The target is thioredoxin from Acidobacteriota.

Target sequence: MNRTRTAALALPLLALVSAGLTAGPAPQRAPVPAATPQELASLLGSGTWVIMEFGGEHCIPCKHMQPVLQDLRDAVGAKAVIRNFWIQDHPDVAQRHKIMLMPTQVVFNPKGEEVFRHMGYFPPAEFHAALQKLGIL

Starting nanobody, numbered sequentially rather than by an antibody scheme: QVQLVESGGGLVQAGGSLRLSCAASGSIDDVLLAGWYRQAPGKQRELVATIYFNGMIMYADSVKGRFTISRDNAKNTVYLQMNSLKPEDTAVYYCRHQVFGAGGDAEYWGQGTQVTVSS

Predicted complex (target, then binder):
């Protein structure tokens, strides 16, 4: 017998937009990981494109490449794996890939064959164009 | 921190030889790659030879068999022995060190030394 019993408890959980999450430092993308020799060996010929930057962790043009690599990682998505490779940790591997200065960018096709390389700082527009020509973008 | 000074350039007849030196002063710990570059008038600078900190060596195809890079750690000096010189080897030669130190990761360049090969 009570006609007035419409208690709708609405839980407003839409406030998870979490606007406070944007108040911190300028958004930073996760660092591009460094490959070990074992990871490099397993990636080559695995059926995926591999974009490798051979460099030094503290080399100035290598640091300038990091945001370029981060943007390209987002652009290529699952089509390619992008990694740093630190020459100081594994100079024998870098020598086998004929790295003569840092940074050097090398692109391997899904069969593990090198199909492209660039030495030095690689301007973003040119790097993007190279990946388009290769069919990665 | 590190200052690089090239020497040993000059004028030489085709077929002749020169030995370039790149002396480093100050602390040179953490050098990962040392190399020689050259720049001819109106051309872009090109890599000639590289020596890794562990002694491994690589050359540009254009100089293989004629040029030899070497290092004397006791003197903090990198050398480029240039044999069978050709007029197209005429350029300013620069040495470069690339380092991996955490405190001031830098590359260092020498001022350059002129090599002129007369025909």
């Amino acid at each position: 017998m009570n006609r007035t019993r419409t208690a709708a408890l609405a839980l407003p959980l839409l406030a998870l937009v979490s606007a406070g999450l944007t108040a911190g430092p300028a958004p930073q993308r996760a660092p591009v990981p460094a490959a070990t020799p074992q990871e490099l060996a397993s990636l080559l010929g695995s059926g995926t494109w591999v974009i490798m930057e051979f460099g030094g962790e503290h080399c100035i043009p290598c640091k300038h490449m990091q945001p370029v690599l981060q943007d390209l990682r987002d652009a290529v998505g699952a089509k390619a794996v992008i990694r740093n490779f630190w020459i100081q940790d594994h100079p024998d591997v870098a020598q086998r890939h004929k790295i003569m200065l840092m940074p050097t960018q090398v692109v391997f096709n899904p069969k593990g064959e090198e199909v492209f390389r660039h030495m030095g700082y690689f301007p973003p527009a040119e790097f993007h164009a190279a990946l388009q020509k290769l069919g990665i973008l | 921190q590190v200052q690089l000074v090239e020497s040993g350039g000059g004028l030489v007849q085709a077929g002749g030889s020169l030995r370039l030196s790149c002396a480093a002063s100050g602390s040179i710990d953490d050098v990962l790659l040392a190399g020689w570059y050259r720049q001819a008038p109106g051309k872009q600078r090109e890599l000639v030879a590289t020596i890794y900190f562990n002694g491994m060596i690589m050359y540009a195809d254009s100089v293989k068999g004629r040029f030899t890079i070497s290092r004397d750690n006791a003197k903090n000096t990198v050398y480029l022995q240039m044999n069978s010189l050709k007029p197209e080897d005429t350029a300013v030669y620069y040495c470069r060190h690339q380092v991996f130190g955490a405190g001031g990761d830098a590359e260092y360049w020498g001022q350059g030394t002129q090599v002129t090969v007369s025909s």

All structures and binding outcomes here are computed predictions, and none has been measured.

Is Y52R harmful or helpful? Harmful, by prediction. It replaces an aromatic ring in the binder's CDR2 loop with a long, positively charged side chain. Neither the starting design nor this variant can be placed reliably on the target, so no contacts explain the drop.

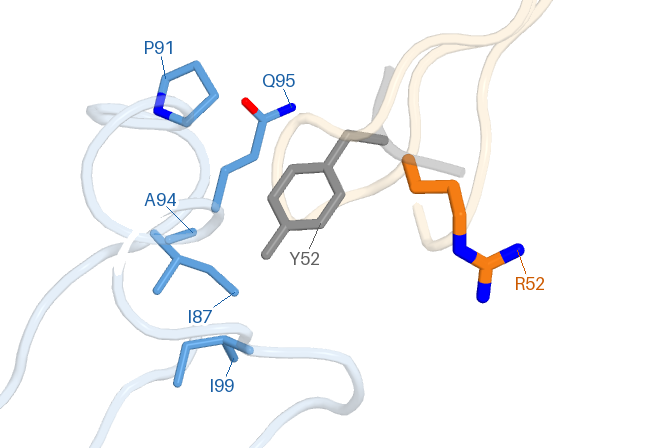
Y52R with target Ile87, Pro91, Ala94, Gln95 and Ile99, showing the old side chain in gray, the new one in orange and target residues in blue. Only one of the repeated predictions is pictured each time, with dashes for its possible hydrogen bonds; the text follows the consensus of the predictions, so the two can differ.

Should F53Y go into the affinity-maturation round? No; it is predicted to undermine binding. The mutation only adds a hydroxyl to a CDR2 ring, but with the binding position uncertain before and after, the reason for the cost is unknown.

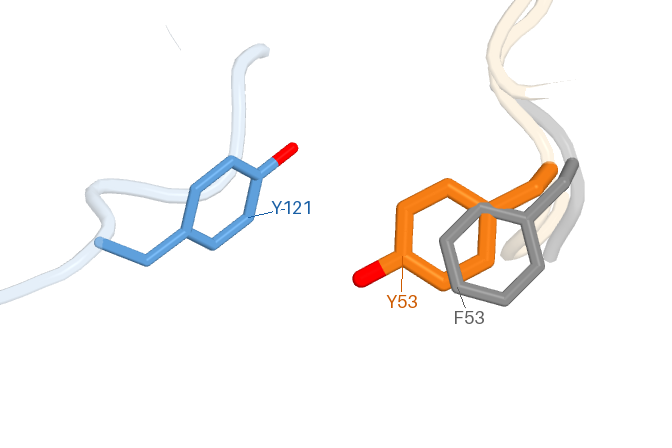
F53Y with target Tyr121, the old binder laid onto the new pose.

Would Y52H make the binder better? Probably not; it looks worse in the model. Histidine keeps a ring at this CDR2 position, though a smaller and more polar one. The complex remains too uncertain to interpret.

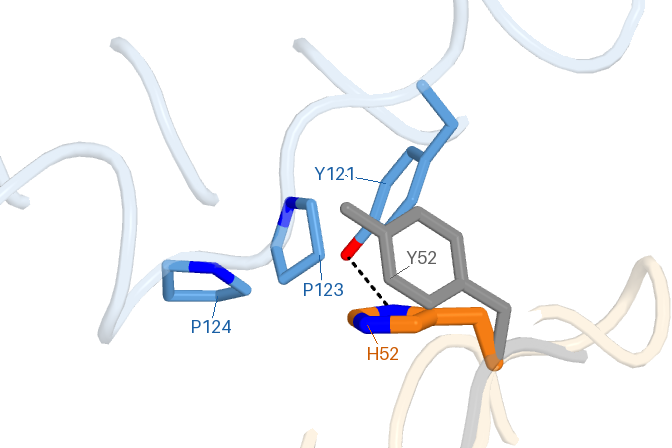
Y52H with target Tyr121, Pro123 and Pro124, the old binder laid onto the new pose.

What happens to binding when the binder carries Y52F? Predicted binding deteriorates. Phenylalanine is tyrosine without its hydroxyl. Since arginine and histidine also fare worse, binder position 52 may need both the ring and the hydroxyl, although no dependable contacts yet support that inference.

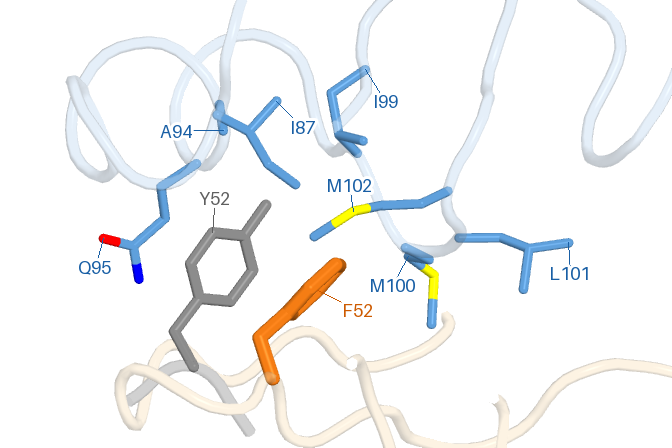
Y52F with target Ile87, Ala94, Gln95 and Ile99 through Met102.

Is Q98Y harmful or helpful? Harmful, according to the prediction. A flexible amide in the binder's CDR3 gives way to a bulky ring. Neither version docks convincingly, so the effect of losing the amide cannot be separated from that of adding bulk.

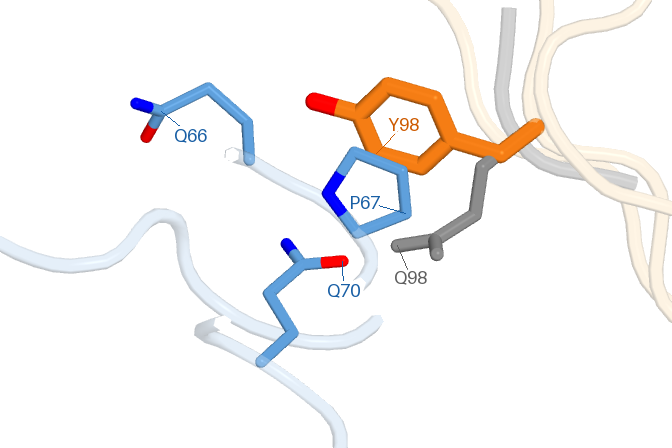
Q98Y with target Gln66, Pro67 and Gln70, the old binder laid onto the new pose.

Should A102P be carried into affinity maturation? No; binding is expected to suffer. Proline restricts the backbone and could hold CDR3 in an unhelpful shape, but there is no trustworthy complex against which to check this.

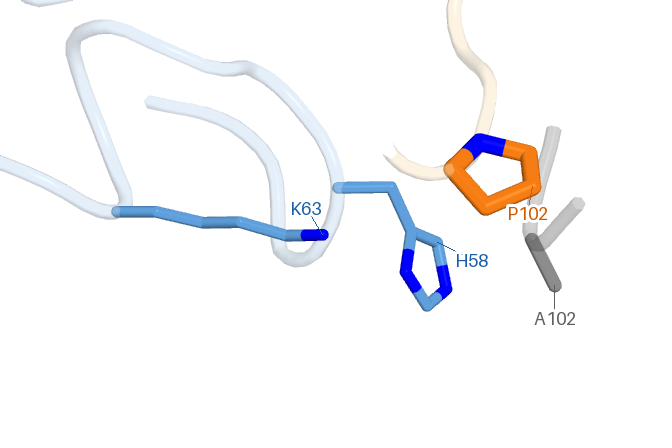
A102P with target His58 and Lys63.

Would L32H improve the binder? Probably not; computed binding is worse. A hydrophobic CDR1 side chain becomes a polar ring, and the binder again lacks a clear position from which to read contacts. The starting design remains the running best.

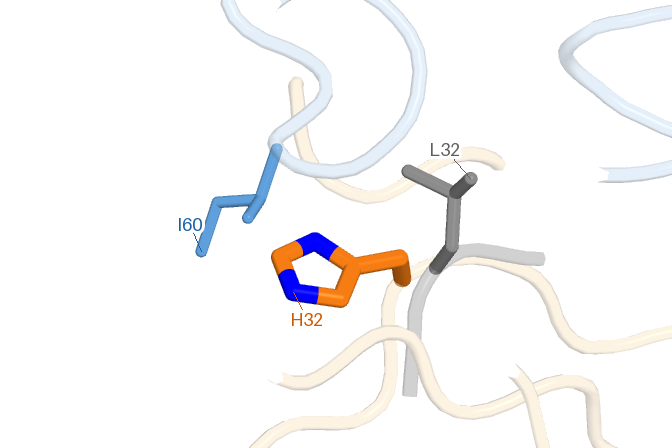
L32H with target Ile60, the old binder laid onto the new pose.

What happens to binding with I57T? It is predicted to improve, and this variant becomes the running best. The binder now takes up a well-defined position, with the backbone of its CDR2 residue Thr57 hydrogen-bonded to Gln95 on a target helix. Because that bond does not use the threonine side chain, the benefit may be indirect: a smaller, more polar residue could suit the local shape or solvent exposure better than isoleucine.

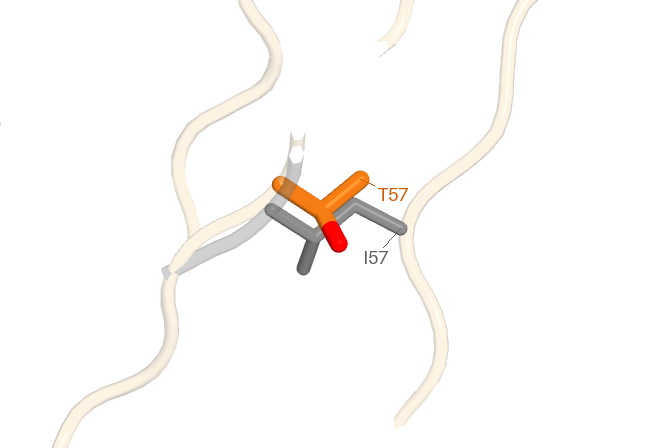
I57T, with no target residue close enough to be drawn.

Is T50D harmful or helpful? Very harmful, the model suggests. In the running best, Thr50 of CDR2 rests against target Met100 and hydrogen-bonds to its backbone. With aspartate, the binder no longer docks reliably. A negative charge is probably costly to bury beside a hydrophobic methionine, and a carboxylate cannot donate a hydrogen bond as threonine's hydroxyl can.

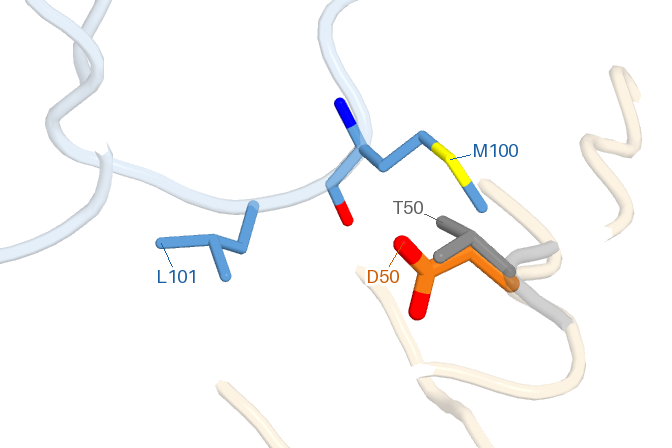
T50D with target Met100 and Leu101, the variant laid onto the earlier design's pose.

Should Q98V go into the affinity-maturation round? No; it is predicted to undermine binding severely. Binder Gln98 lies against target Met102 and forms a hydrogen bond with its backbone, whereas the valine variant has no dependable placement. Valine is short and nonpolar, and tyrosine also did worse on the starting design, so glutamine's reach and amide may both matter.

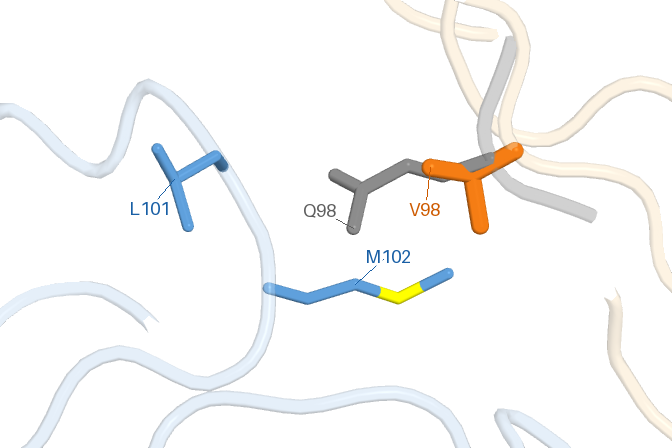
Q98V with target Leu101 and Met102, the variant laid onto the earlier design's pose.

Would M58K make the binder better? Probably not; the prediction is far worse. Met58 in the binder's CDR2 nestles among target Gln95, Lys98 and Met100, and with lysine the docking becomes uncertain. A plausible cause is the new positive charge, which would sit close to target Lys98 and be partly shielded from water.

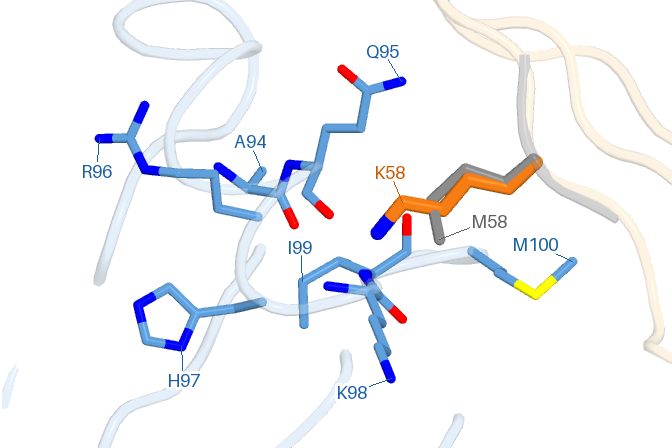
M58K with target Ala94 through Met100, the variant laid onto the earlier design's pose.

What happens when the binder carries A102G? Modelled binding improves, making I57T+A102G the running best. Binder Ala102 has no consistent contact with the target, and Gly102 only grazes target His58. So light a touch hardly explains the gain. Glycine may instead let CDR3 adopt a more favorable backbone shape, which would fit the earlier loss with rigid proline.

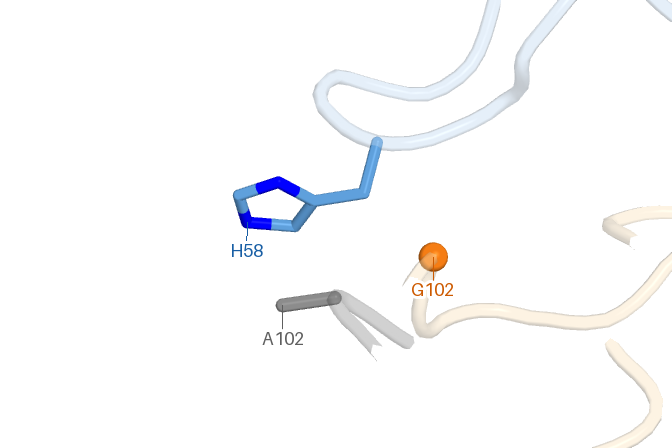
A102G with target His58.

Is T57I harmful or helpful? Strongly harmful, by prediction. Restoring the original isoleucine replaces a well-defined complex, including the backbone hydrogen bond from binder Thr57 to target Gln95, with an uncertain one. The binder's Gly102 apparently cannot hold the arrangement without the threonine.

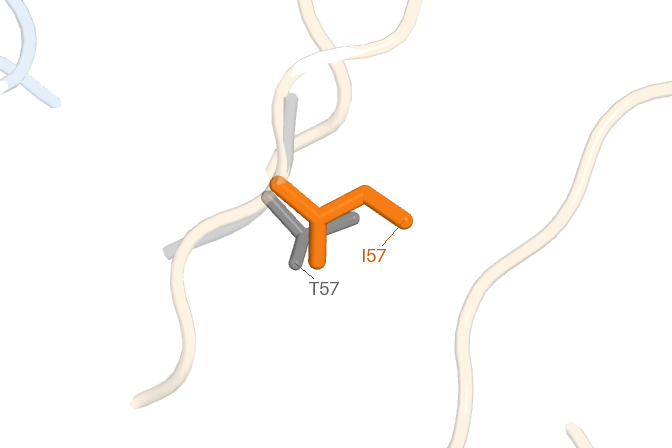
T57I, with no target residue near enough to be shown.

Should T50R be carried into affinity maturation? No; it is expected to weaken binding. The binder sits differently on the target, and Arg50 hydrogen-bonds to the backbone of target Glu114, replacing threonine's bond and packing at target Met100. Arginine is probably too long or too charged for the original site, and the alternative arrangement does not make up for it.

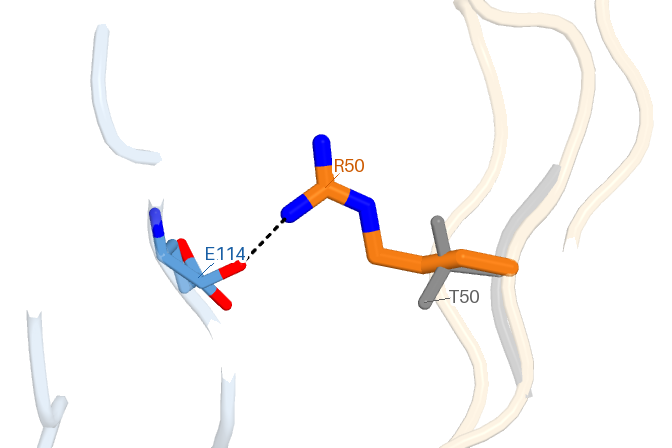
T50R with target Glu114, the old binder laid onto the new pose.

Would T50W improve the binder? Probably not; computed binding is much worse. Where binder Thr50 fits against target Met100 and bonds to its backbone, tryptophan leaves no convincing complex. Acidic, basic and large aromatic replacements have all lost ground, suggesting a snug site suited to a small, neutral hydrogen-bonding residue.

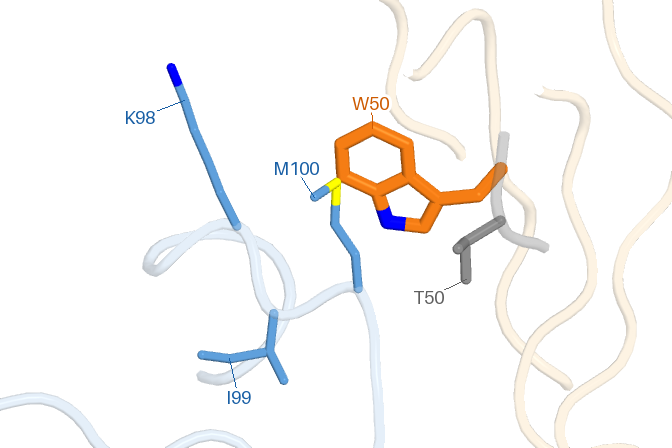
T50W with target Lys98, Ile99 and Met100.

What happens to binding with T57L? It is predicted to deteriorate sharply. As with isoleucine, the arrangement that links the backbone of binder residue 57 to target Gln95 is no longer reliably found. The two hydrophobic side chains branch differently yet both fare badly, which points to threonine's small size or hydroxyl as the useful feature.

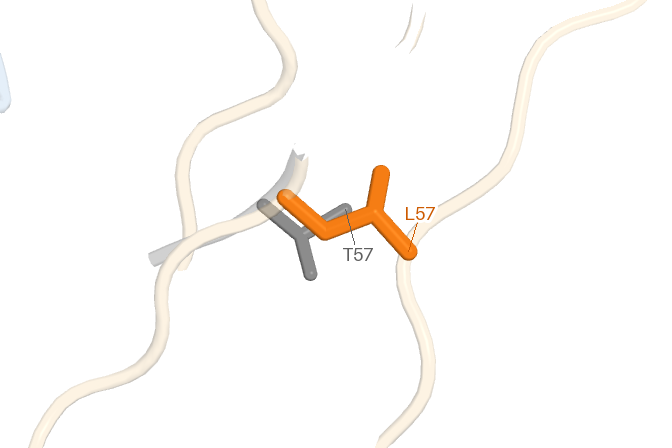
T57L, with no target residue close enough to appear.

Is M58N harmful or helpful? Very helpful, the model suggests, and I57T+M58N+A102G becomes the running best. Binder Met58 only packed against target Gln95, Lys98 and Met100. Asn58 still lies against the latter two and adds hydrogen bonds to the backbone of target Gln95 and Ile99. Elsewhere, binder Tyr52 gains a hydrogen bond to the backbone of target Ala94 and binder Gln98 meets target Leu101, while the binder's framework residue Leu47 loses touch with that leucine. A short, neutral amide seems to suit the backbone groups available where the target's helix runs into a loop. Methionine bonds poorly to such groups, and lysine brings extra length and a charge.

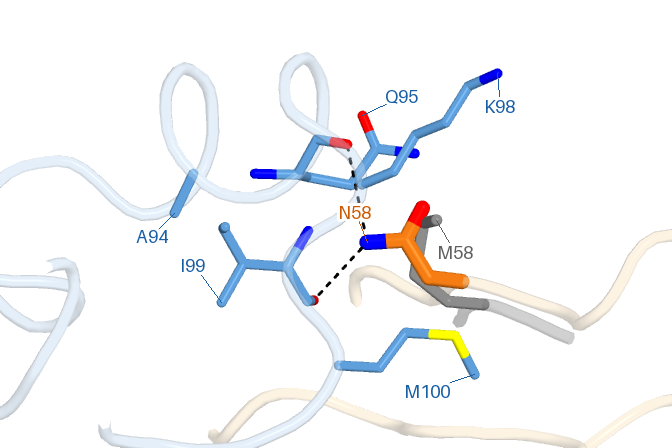
M58N with target Ala94, Gln95, Lys98, Ile99 and Met100.

Should L32Y go into the affinity-maturation round? No; predicted binding falls steeply. Leu32 in the binder's CDR1 fits against target Ile87, Gln88 and Met102. Tyrosine keeps the latter two contacts but loses Ile87, and a new contact between binder Phe100 and target His58 does not compensate. Together with the earlier histidine result, this suggests that the largely hydrophobic patch prefers an aliphatic side chain to a ring bearing polar groups.

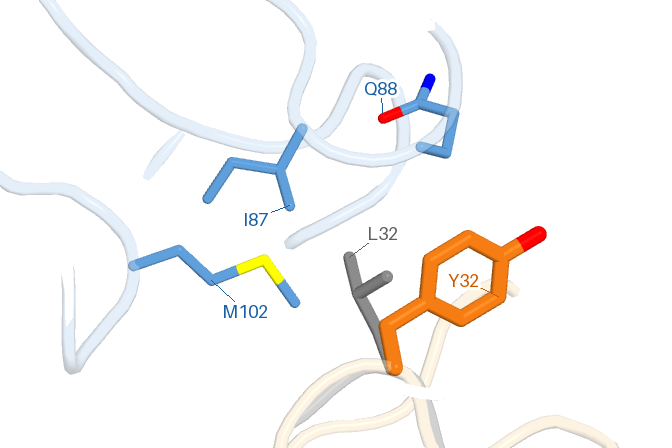
L32Y with target Ile87, Gln88 and Met102.

The best design overall is I57T+M58N+A102G, which has a confidently modelled interface and is predicted to bind far better than the start.

Final sequence: QVQLVESGGGLVQAGGSLRLSCAASGSIDDVLLAGWYRQAPGKQRELVATIYFNGMTNYADSVKGRFTISRDNAKNTVYLQMNSLKPEDTAVYYCRHQVFGGGGDAEYWGQGTQVTVSS

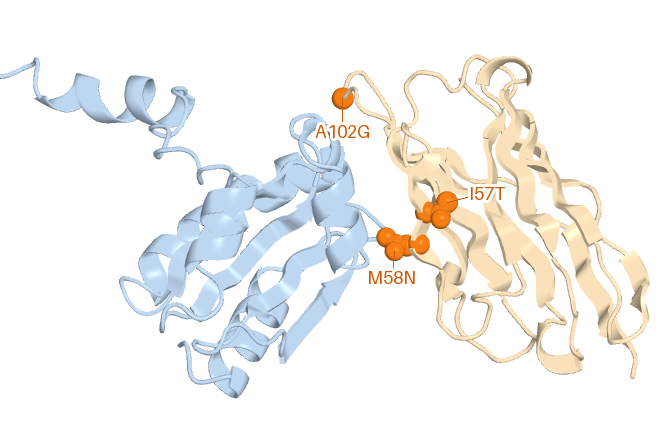
The whole final complex, with the target in pale blue, the binder in pale orange and the side chains that differ from the start as orange spheres.

What does this target want from a binder? The predictions favor neutral side chains that hydrogen-bond to its backbone at Ala94, Gln95 and along the adjoining loop. On the binder, that means a small hydroxyl at Thr50, a short amide at Asn58 and a longer amide at Gln98. It also means Tyr52, which in the final model bonds to the backbone of target Ala94, Gln95 and Ile99 while lying against a surface that includes Ile87 and Pro91.

Around these bonds, the predictions favor hydrophobic packing. Binder Leu32 and Leu33 cover target Ile87 and Met102, binder Leu47 meets target Met100, and binder Phe53 rests on target Pro91, though Leu33 and Leu47 were never varied. The binder also does better with threonine at 57 and glycine at 102, probably for indirect reasons such as loop shape.

The predictions disfavor charge or bulk at binder position 50, lysine at 58, and isoleucine or leucine at 57. They also argue against histidine or tyrosine at 32, tyrosine at 53, proline at 102, and giving up either Tyr52 or the amide of Gln98.